Client: My target is a chalcone isomerase family protein from Comamonadaceae: MAGEGVLRFLGFEIYRARLWVQPGFDADNYTAQPLALELTYQRNFTAEAIAKRSIEEMRRVGSFTPQQATGWQQALQAALPDVKPGDRLLGLYQPGAGAVFKMGGRVVGEVPDAEFSRLFFGIWLSPQTSEPGLRQALIAMTRPAGQP

My starting design is this nanobody: QVQLQESGGGLVQAGGSLRLSCAASGRAKDIFLAGWFRKAPGKEREFVAAILLDVGATYYADSVKGRFAFSRDNAKNTVYLQMNSLKPEDTAVYYCVAATFYISSIREPSEYDYWGQGTQVTVSS

In silico complex, binder last:
Amino acid sequence: MAGEGVLRFLGFEIYRARLWVQPGFDADNYTAQPLALELTYQRNFTAEAIAKRSIEEMRRVGSFTPQQATGWQQALQAALPDVKPGDRLLGLYQPGAGAVFKMGGRVVGEVPDAEFSRLFFGIWLSPQTSEPGLRQALIAMTRPAGQP
Amino acid sequence: QVQLQESGGGLVQAGGSLRLSCAASGRAKDIFLAGWFRKAPGKEREFVAAILLDVGATYYADSVKGRFAFSRDNAKNTVYLQMNSLKPEDTAVYYCVAATFYISSIREPSEYDYWGQGTQVTVSS
């Protein structure tokens, strides 16, 4: 585990996030290595709402066309479940592959698009993330020695 | 996918009270955050109040704190804004708003995906 953090809204927990990586993971080049991101939700959200917000957040990470945005939003919505408190959603990233989603050890969906996948995981791992404190918590164990 | 319909506006004398209602339809159970904004002539849309529906936490603009209060119908698809000690400065069109996900700022109108048509509140001196 490379780190763990909590996303909050108005002081209330939305989800807890955990990042899993291989030894030698480089957070400054996260798209070059496999990773797994686990979100444990503390609130109810629909797949539709998660997908819409994800596309909005991906625009901080990189540029894409309106056609890509529409197609990716629809694909992500179809790939994700609705979530409730305690649900653990695992997202799997492999360089050059699409995104794969699991719950309870079972694949629940995928978006088979490598460009989407790079941008999607950039929501949490890009320096352009809207939540830089969460990013720092997720990569805390990958930072150079001598930073406590 | 969510429709919001306000009611309860009208004309009232300063010091009086009104209760605004906002009925949600469609996928109303997906609403995470509900709120009220108001627009007076010649002014920008102004945050009035918000409620985080799953926990019931409420937030108010400083200008209305202590005078305005949220309540909910047991049906969960209707919220109310009780407006007491009304002042002429409260005269505006009041809009019910909703979001189905967490947002960056409750005070920013562009963060809310769903808006009602508005209901006029006029406070005479």

How does it sit?

Consultant: Every structure and binding outcome here is computed, not measured. Numbering is sequential along each chain, with no antibody scheme.

The binder's CDR2 lies against target Phe9, Leu10 and Phe12 and forms a salt bridge with Arg43. Phe32 in CDR1 and Tyr102 in CDR3 both meet target Phe9, Ile14 and Phe45. CDR3 also reaches a target helix bearing Ala49, Ile50, Lys52 and Arg53.

Client: Is the binder's Ser104→His variant going to bind worse?

Consultant: No, it is predicted to bind better and becomes the running best. This CDR3 serine hydrogen-bonds to target Arg53. Histidine keeps that bond, adds others to Glu57 and Ser130, and rests against Arg53 and Ser130. Its longer reach may suit this polar patch, at least in this design.

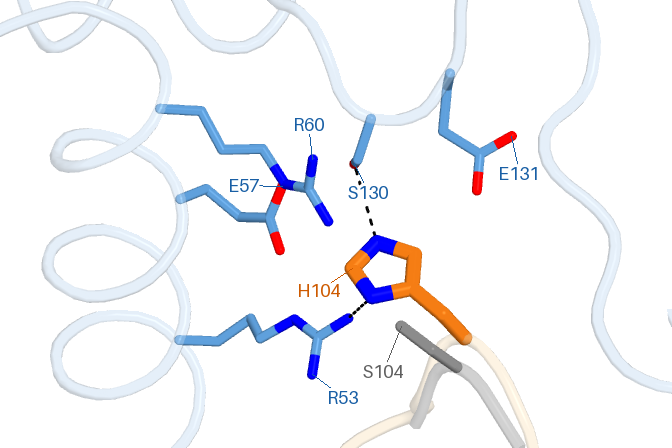
Ser104→His, with the old side chain gray, the new one orange, and target Arg53, Glu57 and Ser130 blue. Only one of the repeated predictions is pictured each time, with dashes for its possible hydrogen bonds; a bond that most other predictions lack is treated as absent in the text.

Client: Is Phe32→Ile tolerated without loss of affinity?

Consultant: No, predicted affinity falls sharply. The CDR1 ring touches target Phe9, Arg43 and Phe45, while isoleucine yields no reliable model of the complex. A broad aromatic face may be needed there.

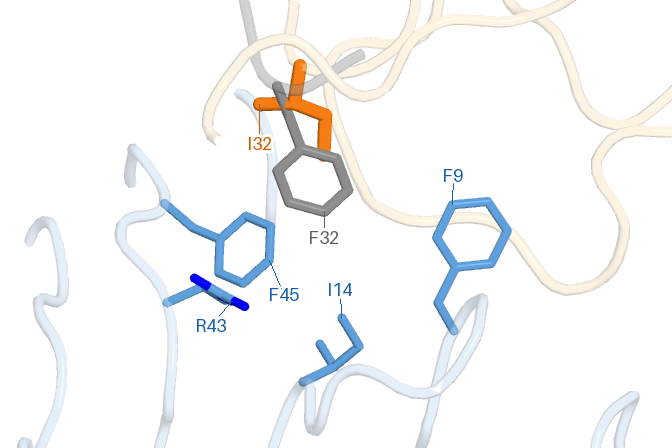
Phe32→Ile beside target Phe9, Ile14, Arg43 and Phe45.

Client: Is binding diminished with Val55→Arg?

Consultant: No, predicted binding is about the same, and valine stays. Either CDR2 residue touches target Phe12. Arginine brings a like charge near target Arg43, and binder Asp113 loses its packing against target Lys52, apparently at little cost.

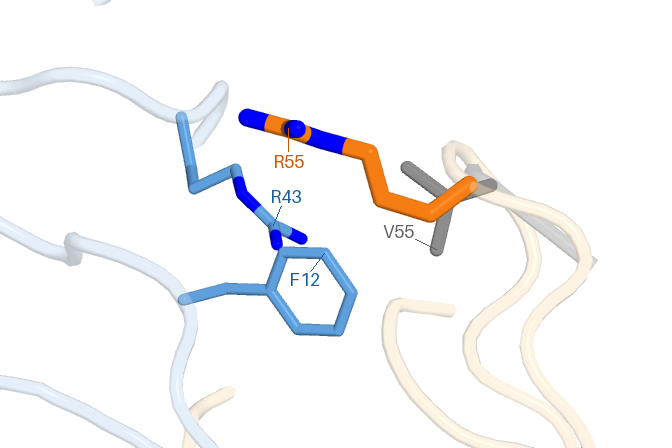
Val55→Arg beside target Phe12 and Arg43.

Client: Would you classify binding with Phe101→Arg as increased, decreased or unchanged?

Consultant: Greatly decreased, in the prediction. This CDR3 phenylalanine nestles among target Phe45, Ala49, Ile50 and Arg53. Arginine gives up Phe45 and Ile50 and, despite a salt bridge to Glu56, puts positive charge near Lys52 and Arg53. Binder Leu52 and Ile106 also lose contacts. Repulsion and poorer hydrophobic packing probably both contribute.

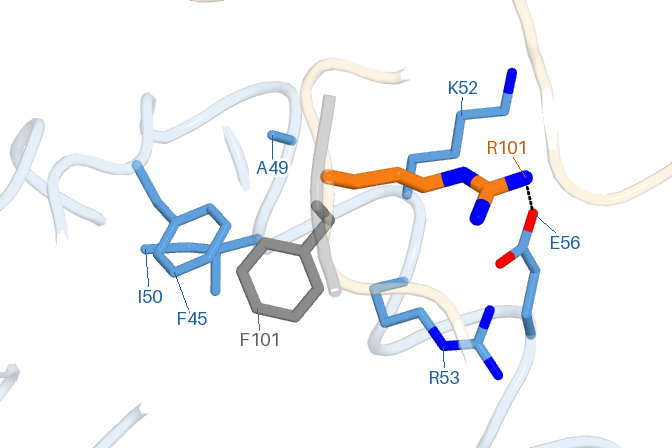
Phe101→Arg beside target Phe45, Lys52, Arg53 and Glu56.

Client: Is the Tyr102→Val design going to bind worse?

Consultant: Yes, it is expected to. Valine keeps the backbone hydrogen bond to target Arg53 and the contacts with Phe9 and Ile14, but no longer reaches Leu7. It seems too short to cover this hydrophobic surface.

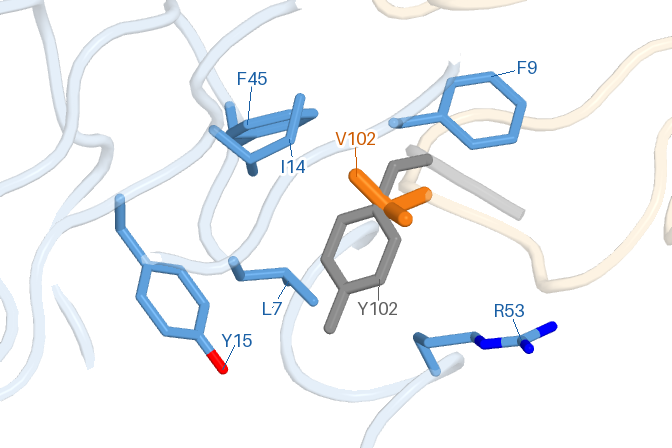
Tyr102→Val beside target Leu7, Phe9, Ile14 and Arg53.

Client: Can the binder take Leu52→Val without losing affinity?

Consultant: No, the computed loss is large. This CDR2 leucine spans target Phe9, Leu10 and Phe12, whereas valine only grazes the first two. Both are hydrophobic, so reach is the likely difference.

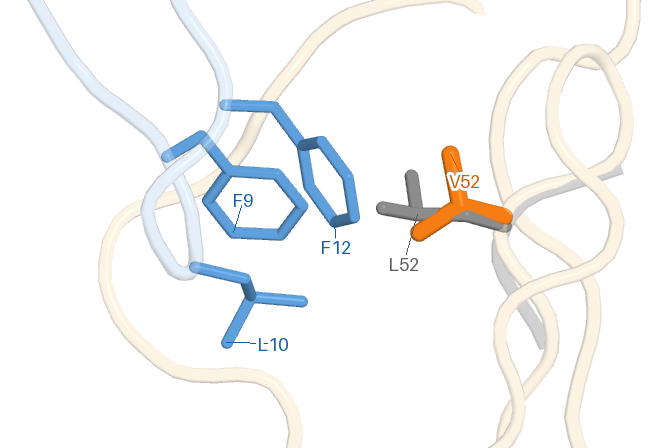
Leu52→Val beside target Phe9, Leu10 and Phe12.

Client: Does Tyr59→Ile diminish binding?

Consultant: Yes, modelled binding is diminished. Both CDR2 side chains lean on target Leu10. Elsewhere, binder His104 gains packing with target Glu57, and binder Asp113 loses it with target Lys52. These contacts offer no clear explanation.

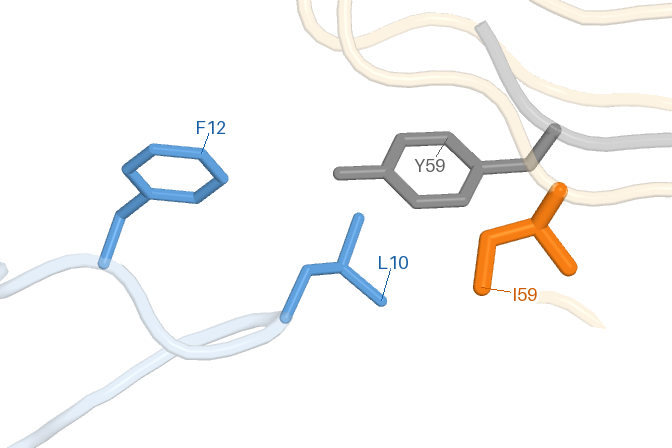
Tyr59→Ile beside target Leu10 and Phe12.

Client: How would you classify the effect of Tyr59→Leu?

Consultant: As a large decrease in predicted binding. Leucine keeps little of tyrosine's contact with target Leu10, and new contacts from binder His104 to target Glu131 do not compensate. Together with isoleucine, this suggests that a branched aliphatic chain is a poor substitute for the ring here.

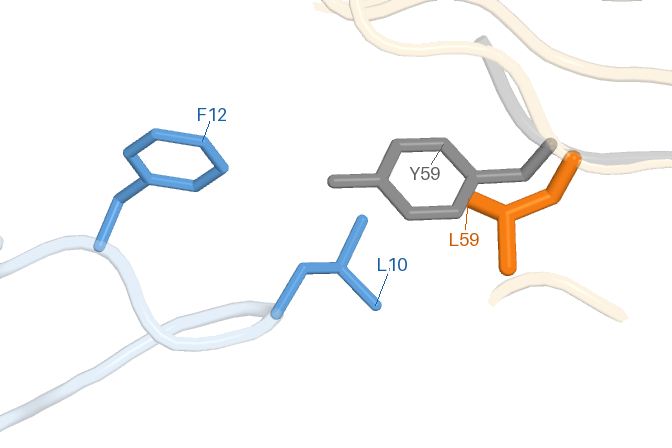
Tyr59→Leu beside target Leu10 and Phe12.

Client: Will the Asp30→Asn design bind worse?

Consultant: No, about equally by prediction, so aspartate stays. Both CDR1 residues touch target Thr46. Asparagine removes a negative charge near target Glu48, but that repulsion appears to matter little.

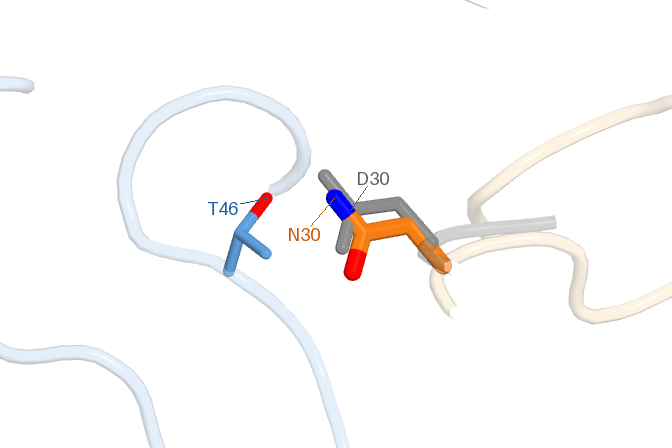
Asp30→Asn beside target Thr46.

Client: Is Leu52→Phe tolerated with affinity intact?

Consultant: No, predicted affinity is lost. Phenylalanine retains target Phe12 but loses Phe9 and Leu10, although binder Tyr102 picks up target Tyr15. With both smaller and larger replacements faring worse, leucine's shape seems to matter.

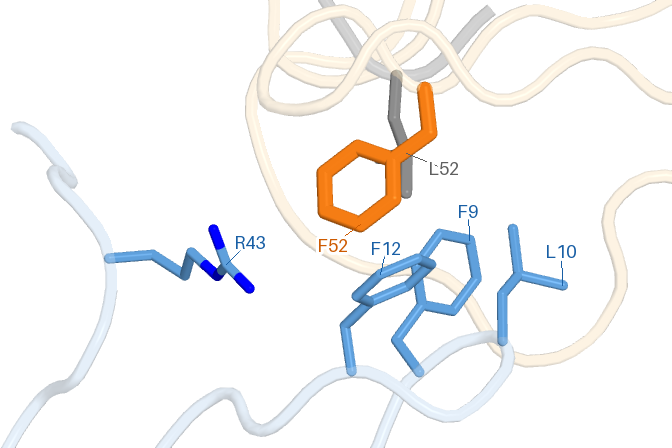
Leu52→Phe beside target Phe9, Leu10, Phe12 and Arg43.

Client: Is binding diminished in the Tyr102→Gln design?

Consultant: Yes, and the predicted drop is large. Tyrosine covers target Leu7, Phe9 and Ile14, but with glutamine the binder cannot be placed with confidence. As with valine, losing a broad ring on a greasy surface is a plausible cause.

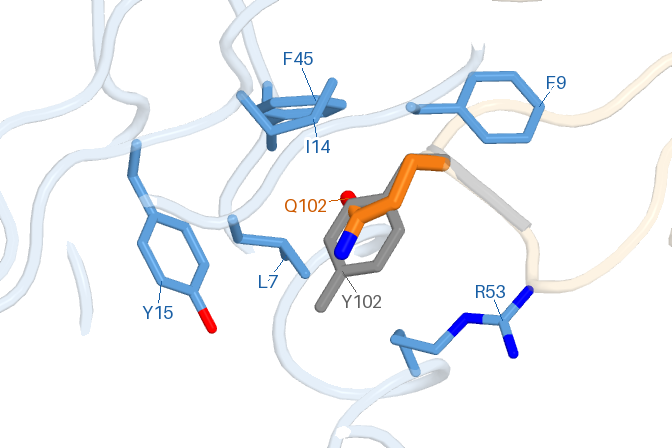
Tyr102→Gln beside target Leu7, Phe9, Ile14 and Arg53.

Client: Does Ala57→Met leave binding increased, decreased or unchanged?

Consultant: Decreased, as modelled. This CDR2 alanine sits against target Phe12, which methionine hardly brushes. The longer chain may not fit where a methyl group does.

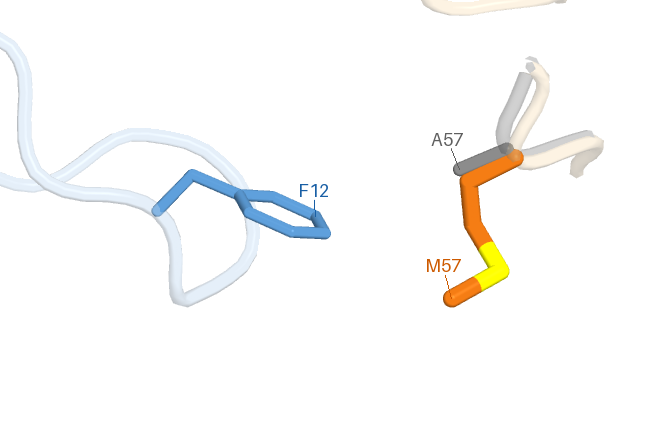
Ala57→Met beside target Phe12.

Client: Is Val55→Pro going to make binding worse?

Consultant: No, predicted binding is better, and Pro55 joins His104 in the running best. Proline keeps valine's contact with target Phe12. Binder Asp54 gains a backbone hydrogen bond to target Arg43, while binder Leu52 loses target Leu10. Proline restricts the backbone and may hold CDR2 in a favorable shape.

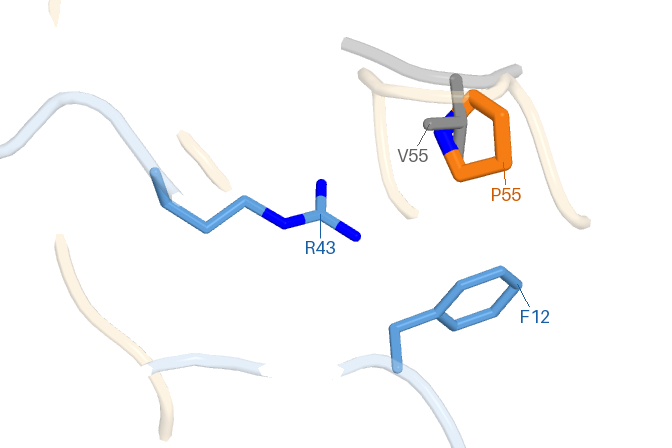
Val55→Pro beside target Phe12 and Arg43.

Client: Is Phe101→Gly tolerated without a cost in affinity?

Consultant: No, computed affinity falls. With no side chain, glycine loses target Ile50 and Arg53 and only skims Phe45 and Ala49, presumably leaving that patch unfilled. Binder Leu52 also loses target Phe9.

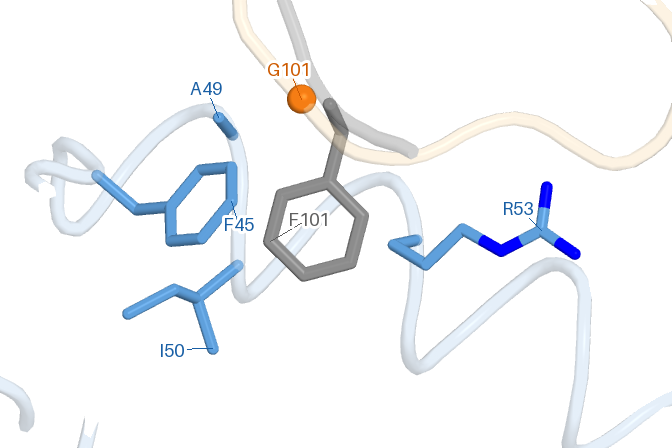
Phe101→Gly beside target Phe45, Ala49, Ile50 and Arg53.

Client: Does the mutation Asp54→Glu diminish binding?

Consultant: No, predicted binding is essentially undiminished, and aspartate stays. Glutamate keeps the backbone hydrogen bond to target Arg43 but loses the salt bridge, which suggests the bridge contributes little.

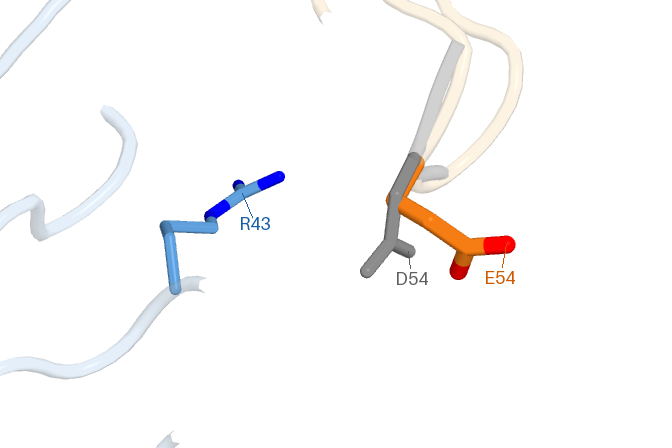
Asp54→Glu beside target Arg43.

Client: How would you classify the reversion His104→Ser?

Consultant: Predicted binding is roughly unchanged, and histidine stays. Serine keeps the hydrogen bond to target Arg53 but loses packing there and the bond to Glu57. Binder Tyr102 also loses packing against that arginine, while binder Glu111 gains a salt bridge to it, perhaps compensating. Histidine's earlier advantage is not evident with Pro55 present.

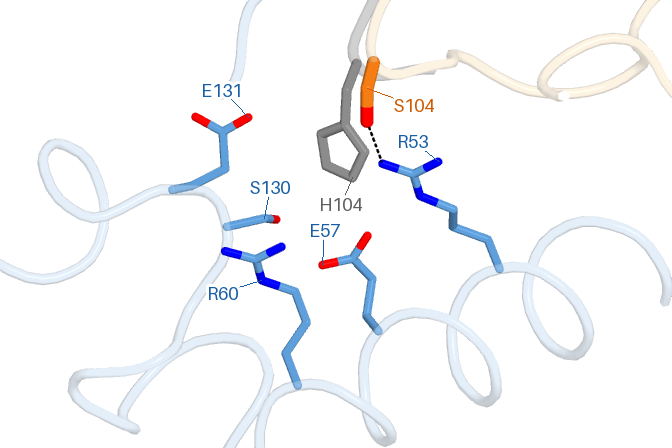
His104→Ser beside target Arg53, Glu57 and Ser130.

Client: Will the Phe101→Tyr design bind worse?

Consultant: No, it is expected to bind about equally, so the running best stands. The ring still meets target Phe45, Ala49, Ile50 and Arg53. A new hydrogen bond to target Tyr41 brings no clear gain, possibly because the hydroxyl must shed water to form it.

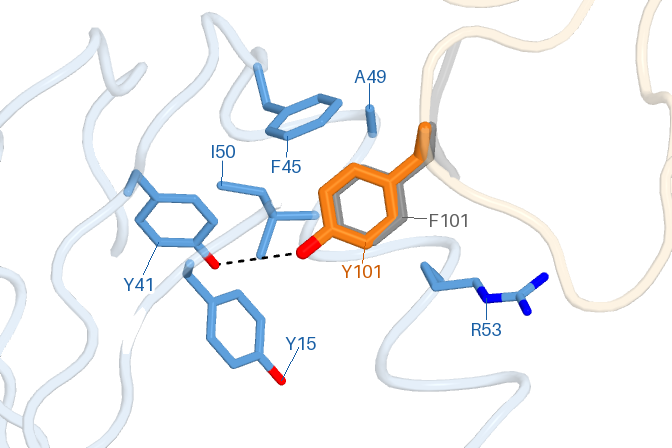
Phe101→Tyr beside target Tyr41, Phe45, Ala49, Ile50 and Arg53.

Client: Is Phe101→Ile tolerated without loss of affinity?

Consultant: Yes, and predicted affinity even improves greatly, making this the running best. Isoleucine touches the same target residues, Phe45, Ala49, Ile50 and Arg53, so the contacts alone do not explain the gain. A compact, branched hydrophobe may fit against the helix better than a ring.

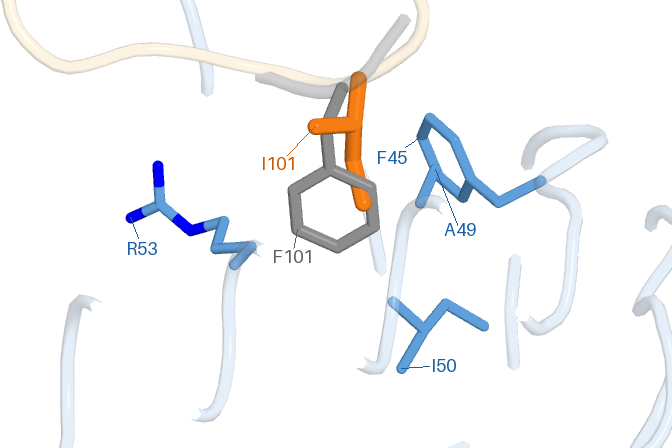
Phe101→Ile beside target Phe45, Ala49, Ile50 and Arg53.

Client: Which design is best overall?

Consultant: The one carrying Val55→Pro, Phe101→Ile and Ser104→His: QVQLQESGGGLVQAGGSLRLSCAASGRAKDIFLAGWFRKAPGKEREFVAAILLDPGATYYADSVKGRFAFSRDNAKNTVYLQMNSLKPEDTAVYYCVAATIYIHSIREPSEYDYWGQGTQVTVSS

It is predicted to bind far better than the start, with a confidently modelled interface.

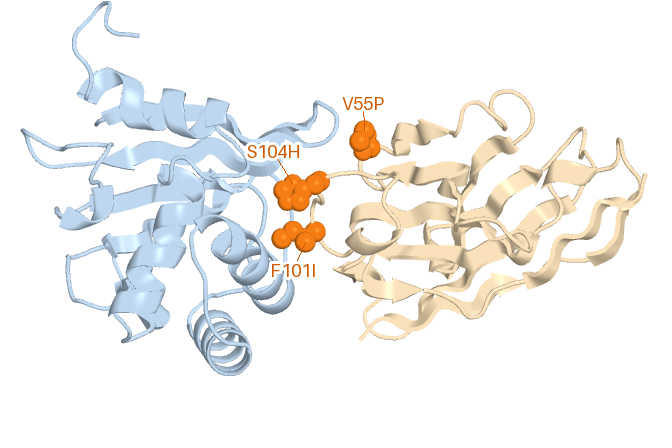
The final complex, with the target pale blue, the binder pale orange and the mutated side chains as orange spheres.

Client: What does this target want from a binder?

Consultant: The predictions favor closely fitted hydrophobic side chains. Over the target surface around Phe9, Leu10, Phe12 and Ile14, they favor the binder's aromatic Phe32, Tyr59 and Tyr102, a medium-sized Leu52, a small Ala57 and a rigid Pro55. Against target Phe45, Ala49 and Ile50, binder position 101 does best with isoleucine among the residues tried.

The binder's polar positions 30, 54 and 104 look more forgiving, and an extra hydrogen bond or salt bridge does not reliably help. The predictions argue against replacing the rings at 32, 59 and 102 with smaller nonaromatic chains, resizing Leu52, enlarging Ala57, and leaving position 101 empty or positively charged beside target Lys52 and Arg53.